# Reading a nanobody interface on a Paenibacillus CxxH/CxxC protein

The target, a CxxH/CxxC protein from Paenibacillus: MTHLQQEELQTERDATGMYVVCKEHVELAIDMFVDEYEDAPDVVDLKETKFSDWDPPVKCKECEKKAEFLVV

The starting nanobody (VHH): EVQLLESGGGEVQPGGSLRLSCAASGFTFDGYSMHWYRQAPGKQREWVSTISPDGDTFYASSVKGRFTISRDNAKNTLYLQMSSLRAEDTAVYYCAKASSDPDTGRSYRYWGQGTLVTVKP

Computed backbone of the complex, before any changes:
């Protein structure tokens, strides 16, 4: 009854608050996101998502491995 | 209309175990990452764990090695197996789904009413 999140919520968020990372760095990216925005990120699998206006970086933000996930 | 319903919470002793469930409807469950969050009284909501559509799992450092996230796509159900529970794990646990659109910068977030887990001191 006191839960505020039962209904659909739209949270407008600038795409600049995103991390593109390899599998090994998803947990770090989520930690950084939560520290920065105090909010729940989405974790998007880059191989299963098509973007119309954005070319994802090829490499992980934190290392030289291939980027596999987007944390936004 | 996305609906998420958590269950399985209750009271346990320190060192005990619980399994939380989340029944999902209103979206293509197997296409989305699913998350567990928790909120203790007087604290901000804290990320606990995430599972990707392909079954990759991610954990907050505070629960790694003790909690296991899983999903059953045939049943549209998300799970959290909690073991070695401690007093600091006491919280309302929320199942969450997010949808983000990097092309517009918009994000949508859905979660249920939560299920209370109390670990007696």
């Amino acid at each position: 009854m006191t839960h505020l999140q039962q209904e659909e919520l739209q949270t407008e968020r600038d795409a600049t608050g995103m991390y593109v990372v390899c599998k090994e760095h998803v947990e770090l990216a989520i930690d950084m996101f939560v520290d920065e925005y105090e909010d729940a990120p989405d974790v998007v699998d880059l191989k299963e998502t098509k973007f119309s206006d954005w070319d994802p970086p090829v490499k992980c933000k934190e290392c030289e491995k291939k980027a596999e996930f987007l944390v936004v | 209309e996305v609906q998420l319903l958590e269950s399985g919470g209750g009271e346990v002793q320190p060192g005990g175990s619980l399994r939380l469930s989340c029944a999902a409807s209103g979206f293509t469950f197997d296409g989305y990452s699913m998350h567990w969050y928790r909120q203790a009284p007087g604290k901000q909501r804290e990320w606990v764990s995430t599972i990707s559509p392909d079954g990759d799992t991610f954990y907050a450092s505070s629960v790694k090695g003790r909690f296991t996230i899983s999903r059953d796509n045939a049943k549209n159900t998300l799970y959290l197996q909690m073991s070695s529970l401690r007093a600091e794990d006491t919280a309302v646990y929320y199942c969450a789904k997010a949808s983000s659109d990097p092309d517009t910068g918009r994000s949508y977030r859905y979660w249920g009413q939560g299920t209370l887990v109390t670990v007696k001191p």

The site combines a helix carrying target V26, E27 and I30, strands carrying T11, D42, V43 and F69, and loops around A40 and F51. It is an acidic surface broken by hydrophobic patches. The binder's framework and CDR2 meet the helix and its neighbours, while CDR3 runs along the target's N-terminal stretch.

Numbering is sequential along each chain and follows no antibody scheme. All structures and outcomes here are computed, with nothing measured by experiment. Each round mutates the baseline, meaning the best design so far.

## Round 1: G105→D

Binder G105, in CDR3, has no lasting contact with the target. The G105→D form is predicted to perform on a par with the baseline, which stays unchanged. The pose shifts, but the aspartate finds no regular partner either, probably explaining why its charge matters little.

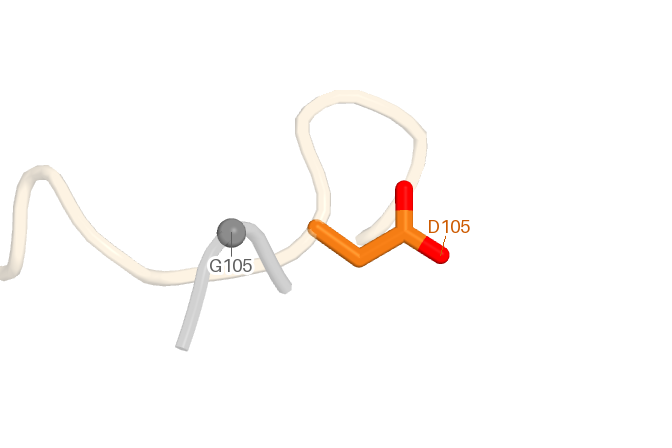
G105→D, with the old binder laid onto the new pose, old residue in gray and new in orange; target residues, blue in close-ups, are too distant to draw. In every panel, a dashed line is a polar contact in that particular model; the text goes by what most predictions agree on, which may be fewer bonds.

## Round 2: S33→L and R109→W

Binder S33, in CDR1, grazes target V43, while R109 in CDR3 shares a backbone hydrogen bond with target L9. Think of the pair as a downgrade to predicted binding; neither is kept. The binder cannot be placed reliably, so contacts cannot tell us which mutation is responsible.

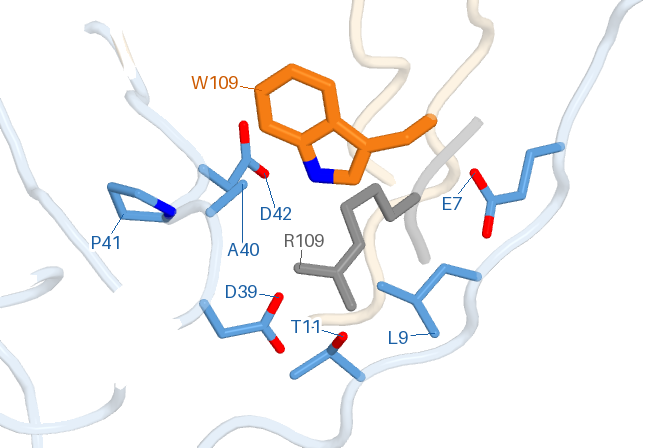
R109→W with nearby target residues, including L9, T11, D39 and A40.

## Round 3: D54→L and S107→D

Binder D54, in CDR2, forms a salt bridge with target K47 but lies near the acidic D45 and E48. In CDR3, S107 pairs its backbone with target T11. With both mutations included, the binder is expected to track the baseline closely, and they are set aside.

L54 only brushes target E48, and D107 brushes target E7 and L9. Relief from repulsion may offset the lost bonds, though the effects cannot be separated.

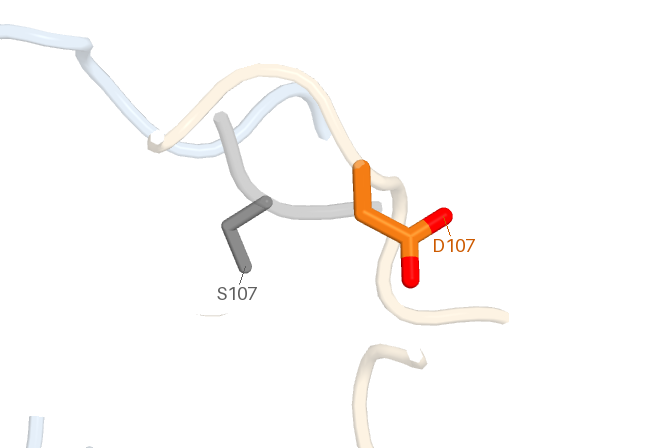
S107→D, with the old binder laid onto the new pose and no target residue near enough to draw.

## Round 4: R109→K

Binder R109 holds target L9 through its main chain. The lysine form is predicted to bind about as well as the baseline, so arginine stays. In a shifted pose, K109 forms a salt bridge with target D39, rests against A40 and hydrogen-bonds to its backbone. This looks like an even exchange.

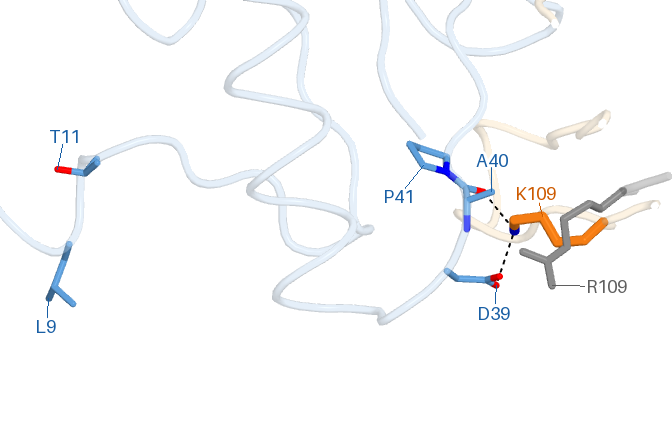
R109→K beside target L9, T11, D39, A40 and P41.

## Round 5: S100→Y

Binder S100, in CDR3, hydrogen-bonds to target D42. Think of S100→Y as an upgrade to predicted binding; it enters the baseline.

The ring lies against target A15, M18, L70 and V72, a hydrophobic patch that serine is too small to cover. Burying it is the likely benefit. The pose also moves, bringing binder Y32 against target E48 and letting binder S33 hydrogen-bond to that glutamate.

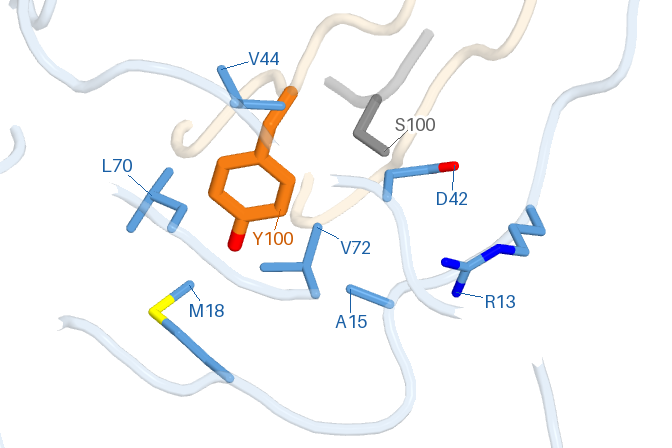
S100→Y among target residues including A15, M18, D42, L70 and V72.

## Round 6: S107→G

Binder S107 now leans on target R13, pairs with its backbone and hydrogen-bonds to target D42. With glycine here, computed binding stays close to the baseline, and serine is retained.

G107 preserves the backbone bond, suggesting that the hydroxyl is dispensable. There may also be compensation, as binder Y37 bonds to target D42 and binder D103 engages target F51 and S52.

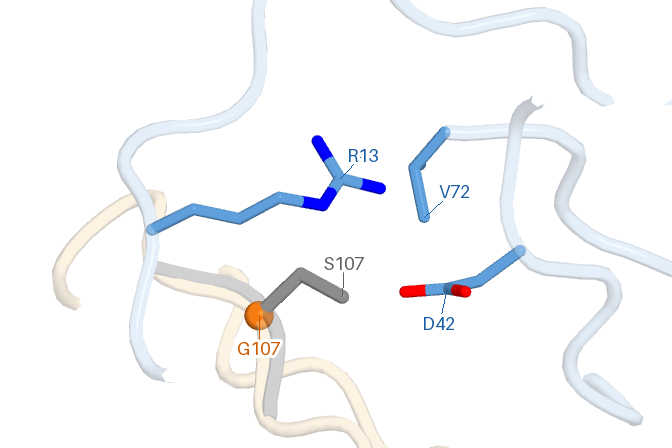
S107→G beside target R13, D42 and V72.

## Round 7: D54→S

Binder D54 still bridges to target K47 while sitting near the like charge of target D45. The D54→S form is predicted to perform better than the baseline and replaces it.

Serine just skims target D45. The pose shifts: binder Y32 and S33 leave target E48, S33 bonds to the backbone of target V43, and binder W47 meets target E27. Removing an acid from acidic surroundings plausibly outweighs the lost salt bridge, although binder D56 now approaches D45. Leucine also removed this charge without a gain, but in another pose and alongside a second mutation.

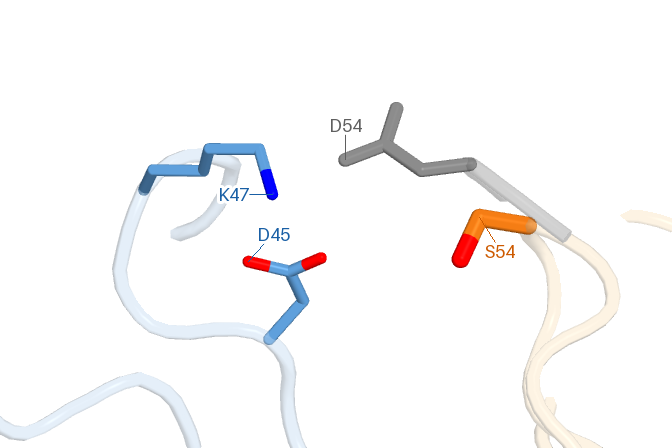
D54→S beside target D45 and K47.

## Round 8: D56→Y and S107→P

Binder D56, in CDR2, contacts target K23 and F69, forming a salt bridge with the lysine while lying near D45. Binder S107 pairs with the backbone of target R13. Together the mutations are a downgrade to modelled binding, and both are dropped.

Y56 keeps the packing but loses the salt bridge. P107, lacking an amide hydrogen, makes no persistent contact. Either loss could account for the result.

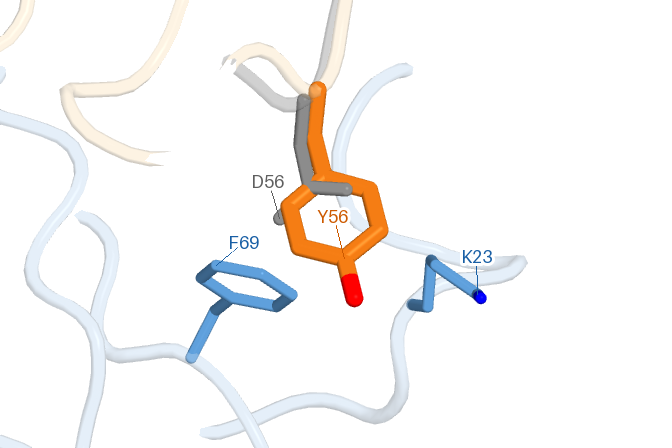
D56→Y beside target K23 and F69.

## Round 9: Y100→M

Binder Y100 now contacts target A15, D42, V44, L70 and V72, with its backbone bonded to D42. Carrying methionine, the binder is expected to roughly match the baseline, so tyrosine stays. M100 keeps the backbone bond and reaches target F51 and V72, suggesting that a long hydrophobic side chain can stand in for the ring.

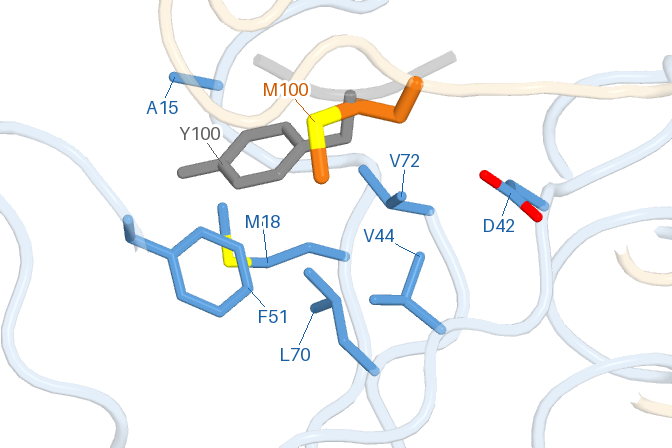
Y100→M among target residues including D42, F51, L70 and V72.

## Round 10: S99→R

Binder S99, in CDR3, makes only glancing contact with target D42. The S99→R form is predicted to bind worse than the baseline and is discarded.

Despite its opposite charge, arginine also merely grazes D42. Meanwhile binder D56 leaves target F69, and binder R106 loses its salt bridge to target E12. Accommodating the longer side chain may disturb its surroundings.

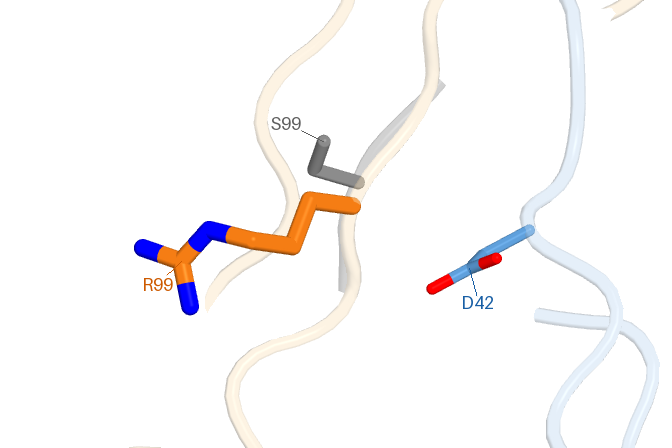
S99→R near target D42, with the old binder laid onto the new pose.

## Round 11: G105→F

In the current pose, binder G105 shares a backbone hydrogen bond with target A15. Think of G105→F as a step down in predicted binding; glycine stays.

The bond gives way to faint contacts with target T11, E12, D53 and W54, and binder R109 stops resting on target A40. Glycine's flexibility probably suits this loop geometry. Aspartate was tolerated before the A15 bond existed.

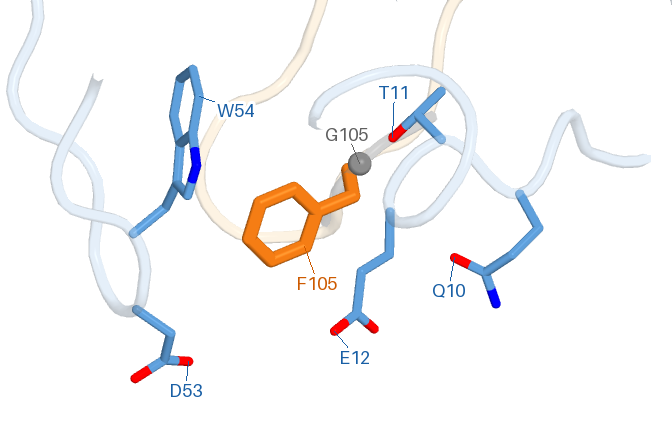
G105→F near target Q10, T11, E12, D53 and W54, with the old binder laid onto the new pose.

## Round 12: S33→F

Binder S33 hydrogen-bonds to the main chain of target V43. As long as S33→F is included, the binder is expected to underperform the baseline, so it is left out.

The ring contacts target V43, D45 and F69, but the hydrogen bond goes, and binder T50 and D56 lose their packing against V43 and F69 respectively. The added bulk seems to displace its neighbours.

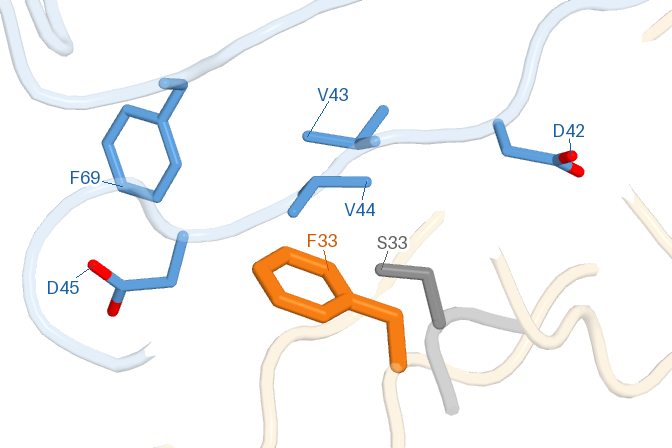
S33→F beside target D42, V43, V44, D45 and F69.

## Round 13: S33→M

The same binder serine, bonded to target V43, becomes methionine. This form is predicted to perform far worse than the baseline and is not kept.

M33 lies against target V43 and F69 in a shifted pose. Binder H35 and Y37 gain contacts, but Y100 loses its packing on target D42 and R106 its salt bridge to target E12. Taken with phenylalanine and, less directly, leucine, this suggests a position suited to something small and polar.

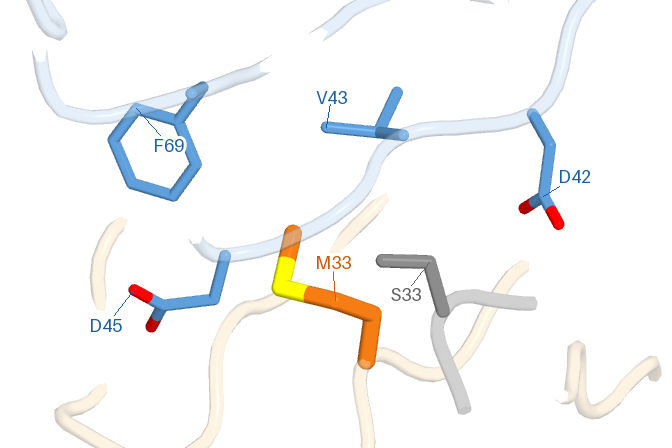
S33→M beside target D42, V43, D45 and F69.

## Round 14: F58→V

Binder F58, in CDR2, spans target V26 and E27 on the helix and F69 on a strand. Think of F58→V as a severe downgrade to predicted binding; phenylalanine stays.

Valine reaches only target K23. The pose moves, and binder D56 loses its hold on target K23 and F69, salt bridge included. Valine is probably too short to link helix and strand.

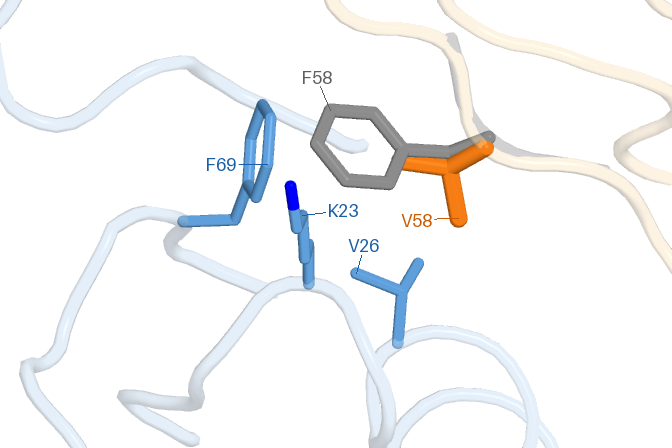
F58→V near target K23, V26 and F69, with the old binder laid onto the new pose.

## Round 15: Y100→W and S107→M

Binder Y100 covers target A15, D42, V44, L70 and V72, while S107 pairs with the backbone of target R13. With both mutations included, the binder is predicted to outbind the baseline, and both are carried forward.

W100 trades target A15 and V44 for M18 and F51, retaining its other packing and its backbone bond to D42. M107 keeps the R13 pairing and also reaches target V72. Fuller hydrophobic coverage may outweigh contacts lost by binder P102 and D103, but neither mutation can be credited alone.

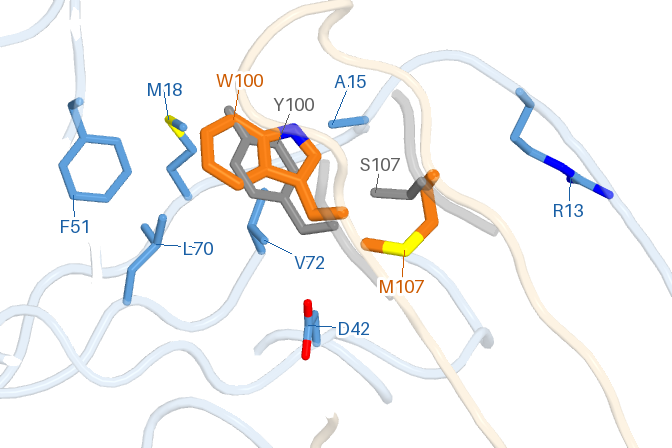
Y100→W and S107→M among target residues including R13, M18, F51, L70 and V72.

## Round 16: F58→L

Binder F58 still rests on target V26, E27 and F69. The leucine form is predicted to bind far worse than the baseline and is dropped. No dependable pose emerges, leaving no contacts to interpret, but hydrophobicity alone appears insufficient here.

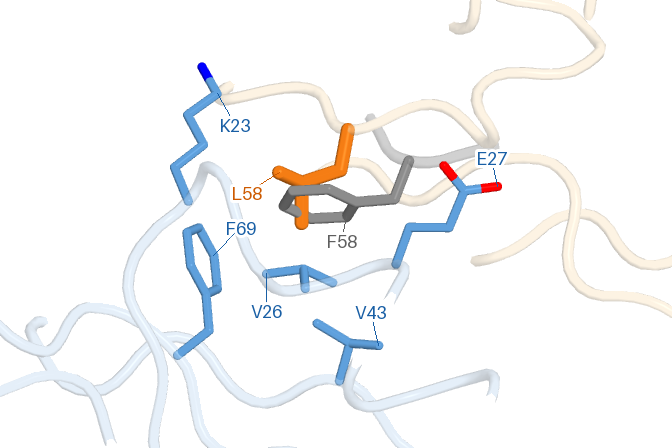
F58→L with target K23, V26, E27, V43 and F69.

## Round 17: F58→Y and M107→E

Binder F58 joins the target helix to F69, and binder M107 engages target R13 and V72. This pair is a large downgrade to computed binding, and the baseline stands.

Again the binder's placement is uncertain. Each mutation puts a polar group near hydrophobic surface, which could be costly, but their shares are unknown.

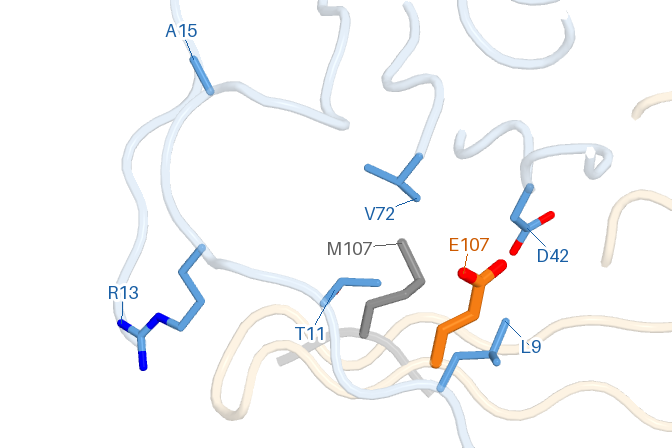
M107→E with target residues including R13, D42 and V72.

## Round 18: M107→Y and R109→K

Binder M107 pairs with target R13 and touches V72. Binder R109, near the like charge of R13, bonds to the backbones of target T11 and A40 and forms a salt bridge with D39. With both mutations, predicted binding falls far below the baseline, and neither is kept.

Y107 leans on R13 and bonds to the A40 backbone, abandoning the R13 pairing and V72. K109 retains only D39. The CDR3 backbone seems to be coming away from the target strand.

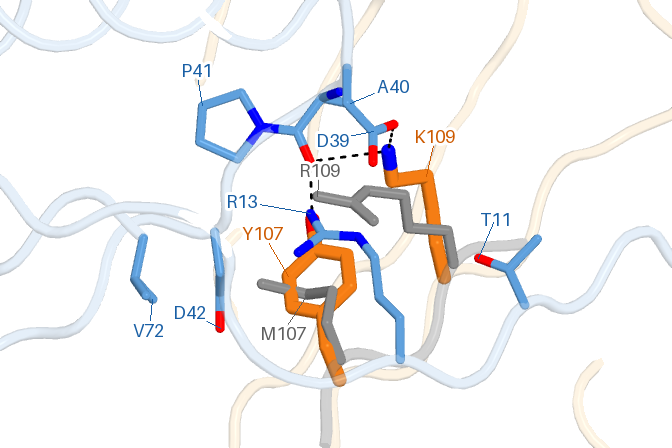
M107→Y and R109→K among target residues including T11, R13, D39, A40 and V72.

## Round 19: M107→Y

Binder M107, with its contacts to target R13 and V72, now changes alone. The tyrosine form is predicted to perform far worse than the baseline, so methionine stays.

Y107 touches V72 but loses the R13 backbone bond, perhaps because the rigid ring cannot fit with the chains paired. This mutation could therefore explain the previous round without any help from lysine.

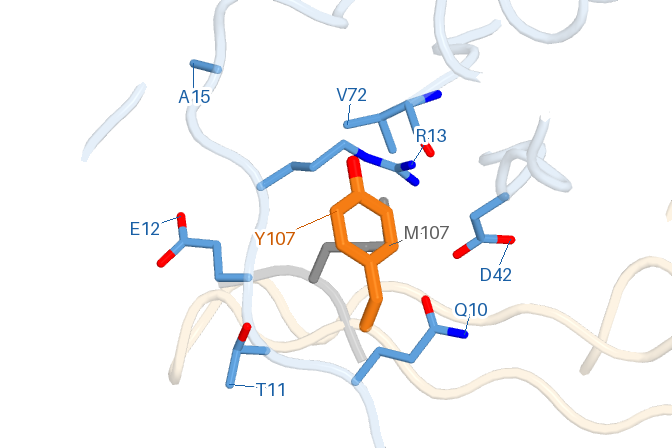
M107→Y among target residues including T11, R13, D42 and V72.

## What this target wants from a binder

The best design overall carries D54→S, Y100→W and S107→M, with position 100 having begun as serine. Its predicted binding is far better than that of the start.

Its sequence: EVQLLESGGGEVQPGGSLRLSCAASGFTFDGYSMHWYRQAPGKQREWVSTISPSGDTFYASSVKGRFTISRDNAKNTLYLQMSSLRAEDTAVYYCAKASWDPDTGRMYRYWGQGTLVTVKP

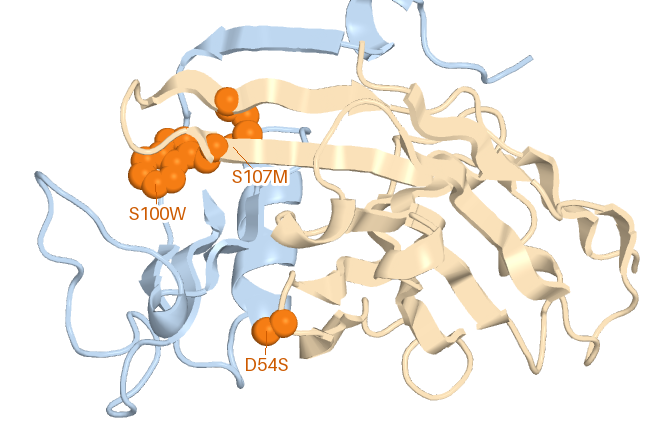
The whole final complex, target pale blue and binder pale orange, with side chains that differ from the start as orange spheres.

The predictions favor hydrophobic anchors at binder positions 58 and 100. Phenylalanine at 58 spans target V26, E27 and F69, and smaller aliphatic residues replace it poorly. Position 100 prefers a large side chain on the patch around target L70 and V72: tyrosine and methionine are comparable, and tryptophan together with M107 ranks highest.

They also favor a CDR3 whose backbone pairs with the target, through binder G105, M107 and R109 against target A15, R13 and T11. In this arrangement, position 107 accepts serine, glycine or flexible methionine, all of which preserve the pairing. Tyrosine there and phenylalanine at 105 are disfavored, while proline and glutamate at 107 are suspect, though tried only in combinations.

Elsewhere the predictions favor serine at binder 33, 54 and 99, with the salt bridges of D56, R106 and R109 left in place. They argue against bulk at 33, an acid at 54, and arginine at 99, where even this acidic target offers the added charge no firm partner.